# Substitutions in a nanobody designed against ribonuclease VapC

The starting design was a 117-residue nanobody, modelled against a largely helical face of ribonuclease VapC from Cytophagales.

Target sequence: MIVDSNVIIYAIQPNRDALLQYLLDRIDAIHVSAITKLEVVGFHRLNDVEKDQFETFFDLIKVVDISAAVISTAIRLRQQRRRSLGDSIIAATALLYNLPVLTHNVADFSTVDGLQIISLAEVMNA

Starting design: EVQLVESGGGLVQPGRSLTLSCAASGSDFKILLMGWYRQAPGKQRELVAAIFVERKLYADSVKGRFTISRDNAKNSIYLQMNSLRPEDTALYYCARYYKGDYADTYWGQGTQVTVSS

Co-folded model of the target and the binder:
Amino acid sequence: MIVDSNVIIYAIQPNRDALLQYLLDRIDAIHVSAITKLEVVGFHRLNDVEKDQFETFFDLIKVVDISAAVISTAIRLRQQRRRSLGDSIIAATALLYNLPVLTHNVADFSTVDGLQIISLAEVMNA
Amino acid sequence: EVQLVESGGGLVQPGRSLTLSCAASGSDFKILLMGWYRQAPGKQRELVAAIFVERKLYADSVKGRFTISRDNAKNSIYLQMNSLRPEDTALYYCARYYKGDYADTYWGQGTQVTVSS
Repeated sequence: MIVDSNVIIYAIQPNRDALLQYLLDRIDAIHVSAITKLEVVGFHRLNDVEKDQFETFFDLIKVVDISAAVISTAIRLRQQRRRSLGDSIIAATALLYNLPVLTHNVADFSTVDGLQIISLAEVMNA
Repeated sequence: EVQLVESGGGLVQPGRSLTLSCAASGSDFKILLMGWYRQAPGKQRELVAAIFVERKLYADSVKGRFTISRDNAKNSIYLQMNSLRPEDTALYYCARYYKGDYADTYWGQGTQVTVSS
């Protein structure tokens, strides 16, 4: 599955052990876009503890490069509807790899034809 | 190459305790994640307890009953299992994830824990 940036940010919070446990149980199946690593690890307000946890987490998982094919697909998605750069790249990556997106914000991805979406709220309540 | 040796499994009655041990040998590598997994017959492998960057994490089914710990001098991790239940019956695996070009994962052979009357 392709994991959205906000899911990773939530999982590292001290009061989110259940979410972190859920991801670590599936660590071999987790992919992220390189844009997600940039957004999360590149955040200027990270403290040393947060940075260590995020860097360790990204070392455990498959970080998918932003290929020319991903960019071409993201361009088409952005031309269809208003979307952030990050969401367009994540959605494009998921489509090309035929993987679902795990996200808290289902509405951000629900308009992308052919995209499989896993709701974070539903998996944490199951 | 890293080798992991589990021990401490066995047959016990419900309500009893066991301590599992996992000793590692090999080169010093940066450890990204270490922990205990279990697999019961016909079920998927599940993470039971883990140490992730000084955080100790537990599956909900074992919280309050199991405790993970490590002894860096012995290069070992332990799983203290209290108040054992029949549903804890499984093959228990030690795993360690190391930093390399990819995350390298090493697994032990497993140690059987059976909880029955």

Residues are numbered sequentially along each chain, not by an antibody convention. The binder's Phe52, in CDR2, lay on a mostly hydrophobic patch that included the target's Ile12, Leu20, Leu24, Phe57 and Leu60. CDR1, CDR3 and framework Leu47 extended the packing, while binder Arg45, Arg55 and Lys99 formed salt bridges with target Asp28, Asp17 and Asp59, respectively.

All structures and outcomes were computed, not measured, with the effect of each substitution judged from the predicted interface.

## Design 1: Val53Gly

The binder's Val53, a CDR2 residue resting against target Gln53 and Thr56, was replaced by glycine. Predicted affinity was far lower than for the starting design. Gly53 made no steady contact, and binder Arg55 lost its hydrogen bond to target Gln53, suggesting that valine both filled space and steadied the loop.

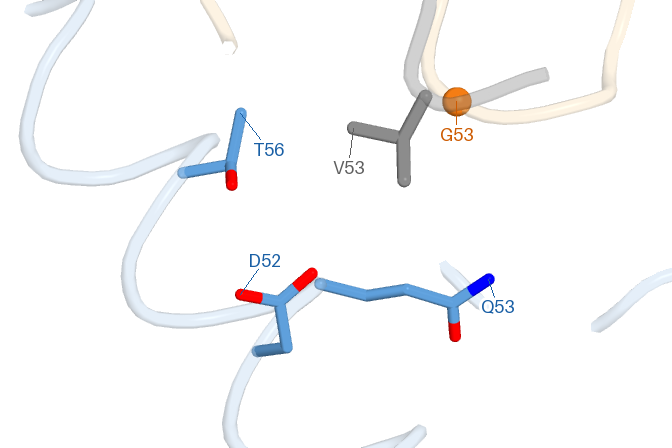
Val53Gly beside target Asp52, Gln53 and Thr56, with the old residue in gray, the new in orange and the target's in blue. Only one of the repeated predictions is pictured each time, with dashes for its possible hydrogen bonds; only those that persist from model to model count as bonds in the text.

## Design 2: Val53Arg

Arginine was next substituted for the same valine, beside target Gln53 and Thr56. This gave a much lower predicted affinity. The nanobody could not be placed reliably, so its contacts were unknown, but arginine may have been too long for the site.

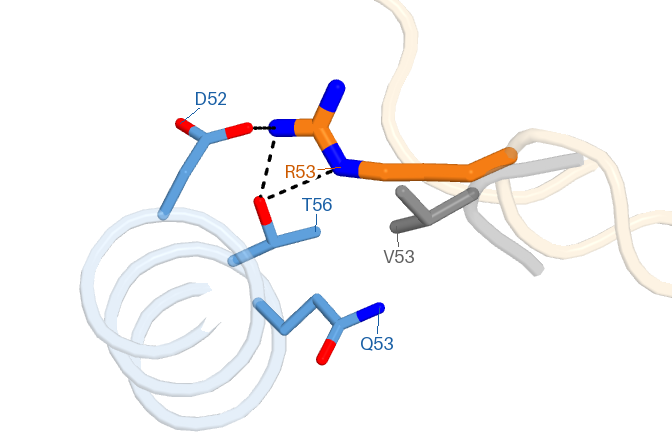
Val53Arg with target Asp52, Gln53 and Thr56.

## Design 3: Met34Glu

Met34, in CDR1, had no steady contact with the target and was changed to glutamate. Predicted affinity was higher, and this design became the current lead, carrying Glu34 forward. The glutamate made no steady contact either, so direct interactions did not explain the gain.

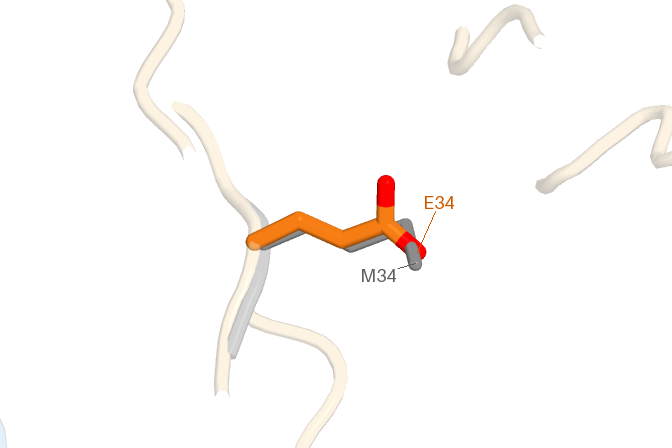
Met34Glu, with no target residue close enough to draw.

## Design 4: Tyr97Leu

In CDR3, leucine replaced Tyr97, which lay against target Ile27 and Leu60. Relative to the current lead, predicted affinity was far lower. Leu97 touched only Leu60, probably because the shorter side chain could not span the surface covered by the aromatic ring.

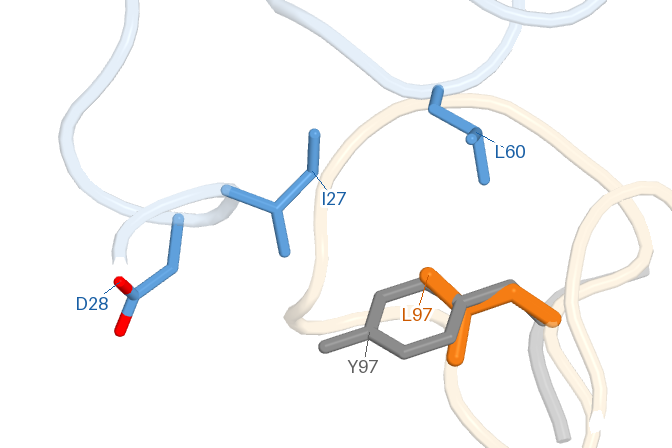
Tyr97Leu with target Ile27, Asp28 and Leu60.

## Design 5: Val53Leu

Binder Val53, in contact with target Gln53 and Thr56, was enlarged to leucine. The result was a far lower predicted affinity. Leucine kept both contacts, but the nanobody shifted. Binder Leu32 left target Thr56 and Asp59 for Ile27, while binder Lys30 met Thr56 and switched its salt bridge from Asp52 to Asp59. The extra bulk apparently could not fit without displacing CDR1.

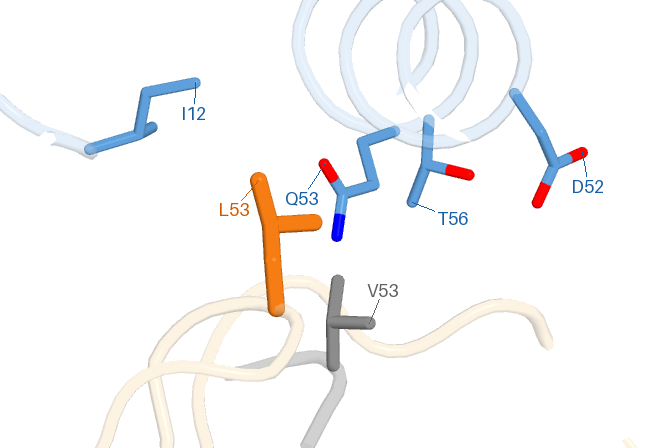
Val53Leu with target Ile12, Asp52, Gln53 and Thr56.

## Design 6: Leu32Phe

Leu32 of CDR1, which sat against target Thr56, Asp59 and Leu60, became phenylalanine. Predicted affinity dropped sharply. No dependable arrangement of the complex emerged, possibly because the rigid ring was too large to lie against this helix.

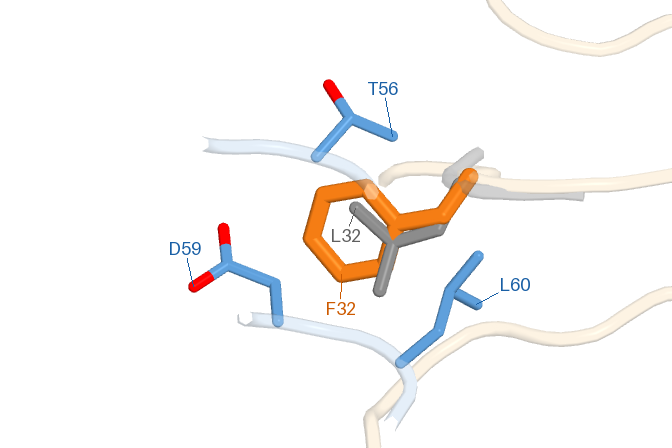
Leu32Phe with target Thr56, Asp59 and Leu60.

## Design 7: Val53Asn

Asparagine took the place of binder Val53 against target Gln53 and Thr56. Predicted affinity was essentially unchanged, and the current lead kept valine. Asn53 preserved the packing and hydrogen-bonded to target Asp52 and Thr56, while binder Tyr97 gained a hydrogen bond to target Asp28. Taken with glycine, arginine and leucine, this suggested that size mattered more here than polarity. The new bonds may only have repaid the cost of shedding water.

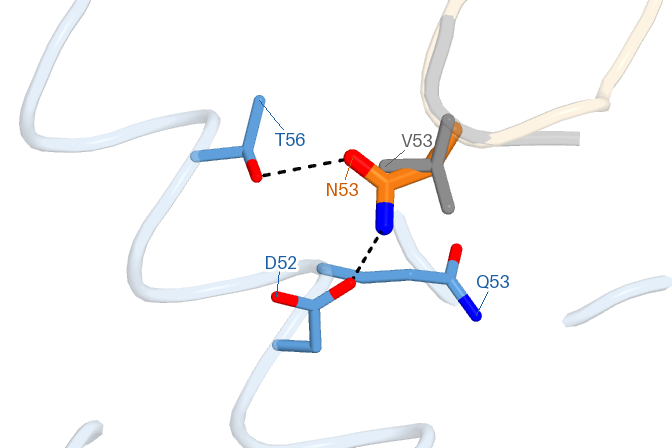
Val53Asn with target Asp52, Gln53 and Thr56.

## Design 8: Arg55Leu

Arg55 in CDR2 was exchanged for leucine. Besides pairing with target Asp17, it had touched Leu20 and hydrogen-bonded to Gln53 and the backbone of Ile12 and Gln13. Predicted affinity fell far below that of the current lead. Leu55 merely grazed Leu20 and Gln53, and the loss of the polar network presumably outweighed a hydrogen bond gained between binder Tyr97 and target Asp28.

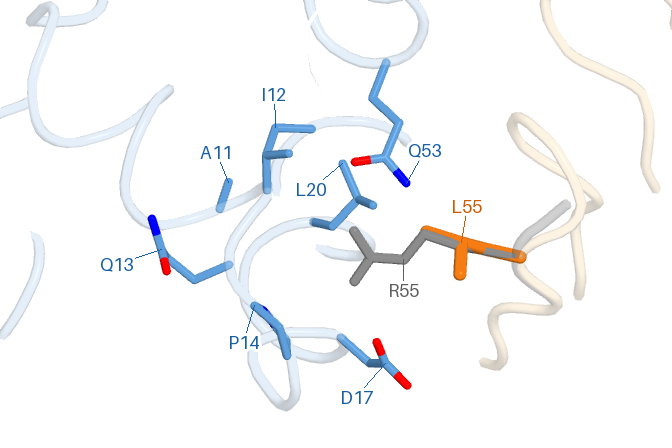
Arg55Leu among target residues including Ile12, Gln13, Asp17, Leu20 and Gln53.

## Design 9: Leu57Phe

Leu57, a CDR2 residue touching target Asp17 and Leu20, was changed to phenylalanine. Predicted affinity was lower. The ring kept those contacts and reached Leu24, and binder Tyr58 gained a backbone hydrogen bond to target Gln21. However, binder Leu47 lost its backbone hydrogen bond and packing with Gln21, and binder Arg55 came away from Leu20. The larger side chain seemed to gain contact at its neighbours' expense.

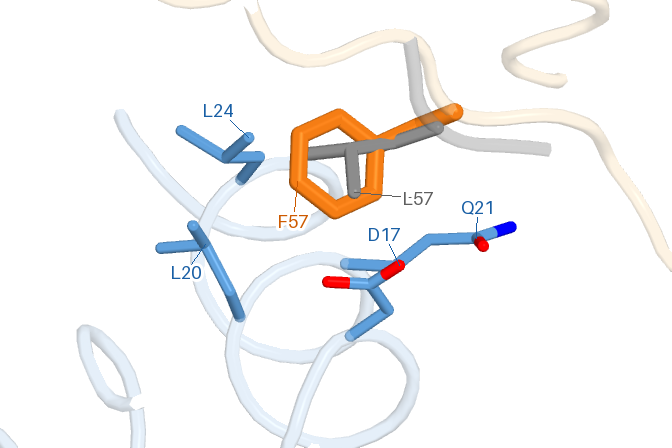
Leu57Phe with target Asp17, Leu20, Gln21 and Leu24.

## Design 10: Leu32Thr

Threonine was substituted for binder Leu32, which spanned target Thr56, Asp59 and Leu60. A much lower predicted affinity followed. Thr32 reached only Thr56, probably being too short and polar to cover the rest. Together with the phenylalanine result, this pointed to a close fit for leucine.

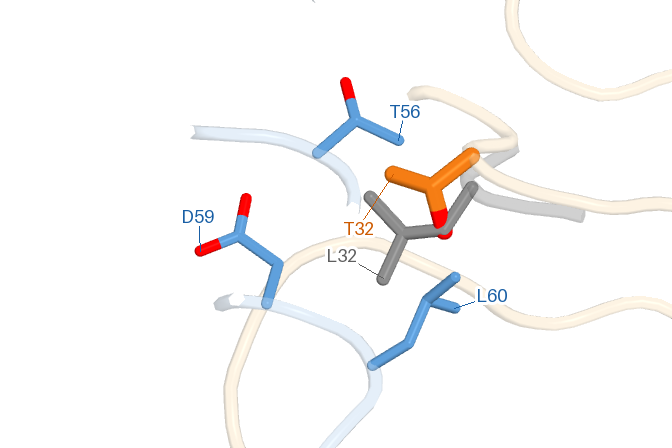
Leu32Thr with target Thr56, Asp59 and Leu60.

## Design 11: Leu33Phe

The adjacent CDR1 residue, Leu33, bridged target Leu24 and Leu60 and was replaced by phenylalanine. This lowered predicted affinity greatly. Phe33 retained only Leu24. Target Asp59 lost its contact with binder Leu32 and its salt bridge with Lys99, and binder Leu47 lost its backbone hydrogen bond to target Gln21. The ring may have wedged the surfaces apart.

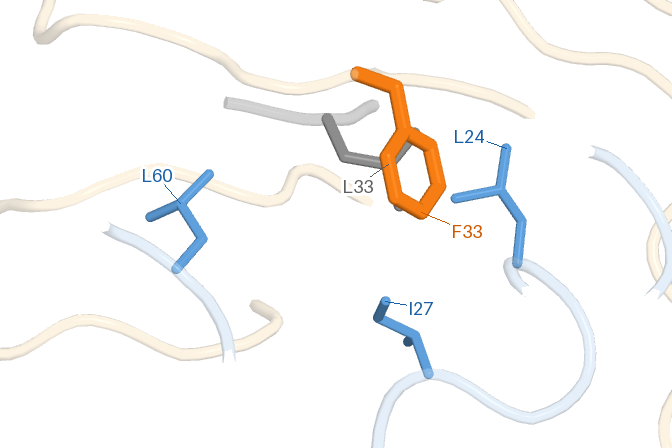
Leu33Phe with target Leu24, Ile27 and Leu60.

## Design 12: Leu57Val

Binder Leu57, lying against target Asp17 and Leu20, was shortened to valine. Predicted affinity rose, making this design, with both Glu34 and Val57, the current lead. Valine kept both contacts and added target Gln21, against which binder Leu47 no longer packed, although its backbone hydrogen bond survived. Binder Tyr97 also gained packing and a hydrogen bond with target Asp28. In contrast to phenylalanine, the compact side chain may have let the surfaces settle closer.

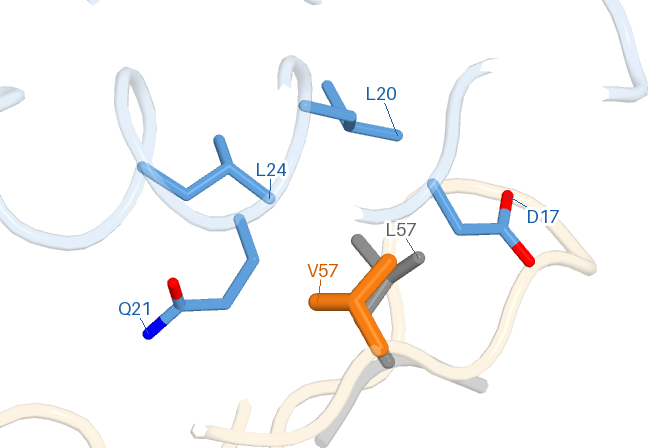
Leu57Val with target Asp17, Leu20, Gln21 and Leu24.

## Design 13: Tyr97Leu

Leucine was substituted for binder Tyr97 in the new lead, where the tyrosine touched target Ile27, Asp28 and Leu60 and hydrogen-bonded to Asp28. Predicted affinity was lower, though less markedly than in design 4. Again only the Leu60 contact remained, consistent with a need for reach and a polar tip.

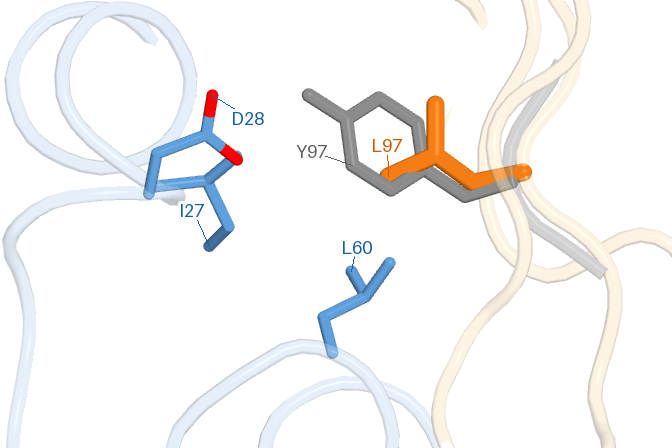
Tyr97Leu beside target Ile27, Asp28 and Leu60.

## Design 14: Glu54Thr

Glu54, a CDR2 residue without a lasting target contact, became threonine. There was no appreciable change in predicted affinity, and the substitution was not kept. Thr54 likewise found no steady partner, suggesting that this side chain contributed little to the interface.

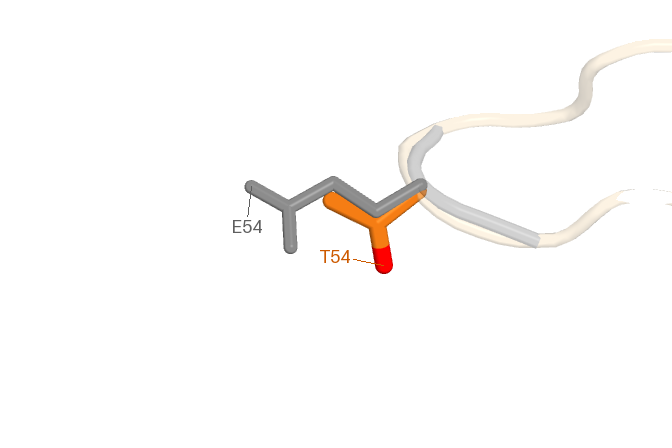
Glu54Thr, with no target residue near enough to show.

## Design 15: Tyr97Arg

Arginine replaced binder Tyr97 at its site on target Ile27, Asp28 and Leu60. Predicted affinity stayed about level, and the current lead retained tyrosine. Arg97 formed a salt bridge with Asp28, touched Leu60 and hydrogen-bonded to its backbone. These interactions plausibly offset the loss of the Ile27 contact and of packing between binder Lys99 and target Asp59. Unlike leucine, arginine offered both length and a polar end.

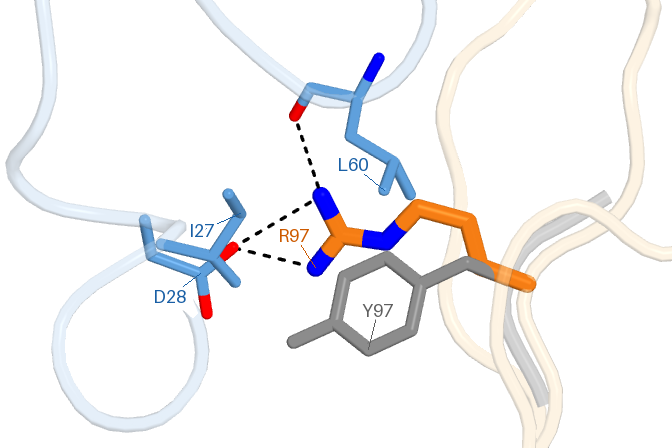
Tyr97Arg with target Ile27, Asp28 and Leu60.

## Met34Glu and Leu57Val together

Design 12, combining Met34Glu and Leu57Val, was the best overall. Its interface was modelled with confidence, and its predicted affinity was far higher than that of the starting design.

Final sequence: EVQLVESGGGLVQPGRSLTLSCAASGSDFKILLEGWYRQAPGKQRELVAAIFVERKVYADSVKGRFTISRDNAKNSIYLQMNSLRPEDTALYYCARYYKGDYADTYWGQGTQVTVSS

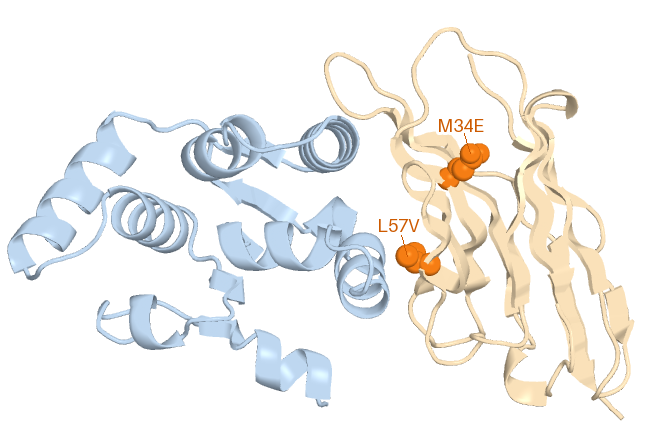
The final complex, with the target in pale blue, the binder in pale orange and the Met34Glu and Leu57Val side chains as orange spheres.

The predictions favored a closely fitted hydrophobic centre with polar partners around its acidic rim. Binder Phe52, which was never varied, covered the centre, supported by leucines at positions 32 and 33. At the rim, the favored binder had Arg55 for target Asp17 and the nearby backbone, and a long, hydrogen-bonding side chain at position 97, tyrosine or arginine, for target Asp28. Binder Lys30 and Lys99, also never varied, paired with target Asp52 and Asp59.

Compact residues were preferred at binder positions 53 (valine or asparagine) and 57 (valine), and glutamate was favored over methionine at 34 for reasons the contacts did not reveal. The predictions argued against adding bulk at 32, 33, 53 or 57, and against side chains too short to maintain the contacts at 32, 53, 55 or 97.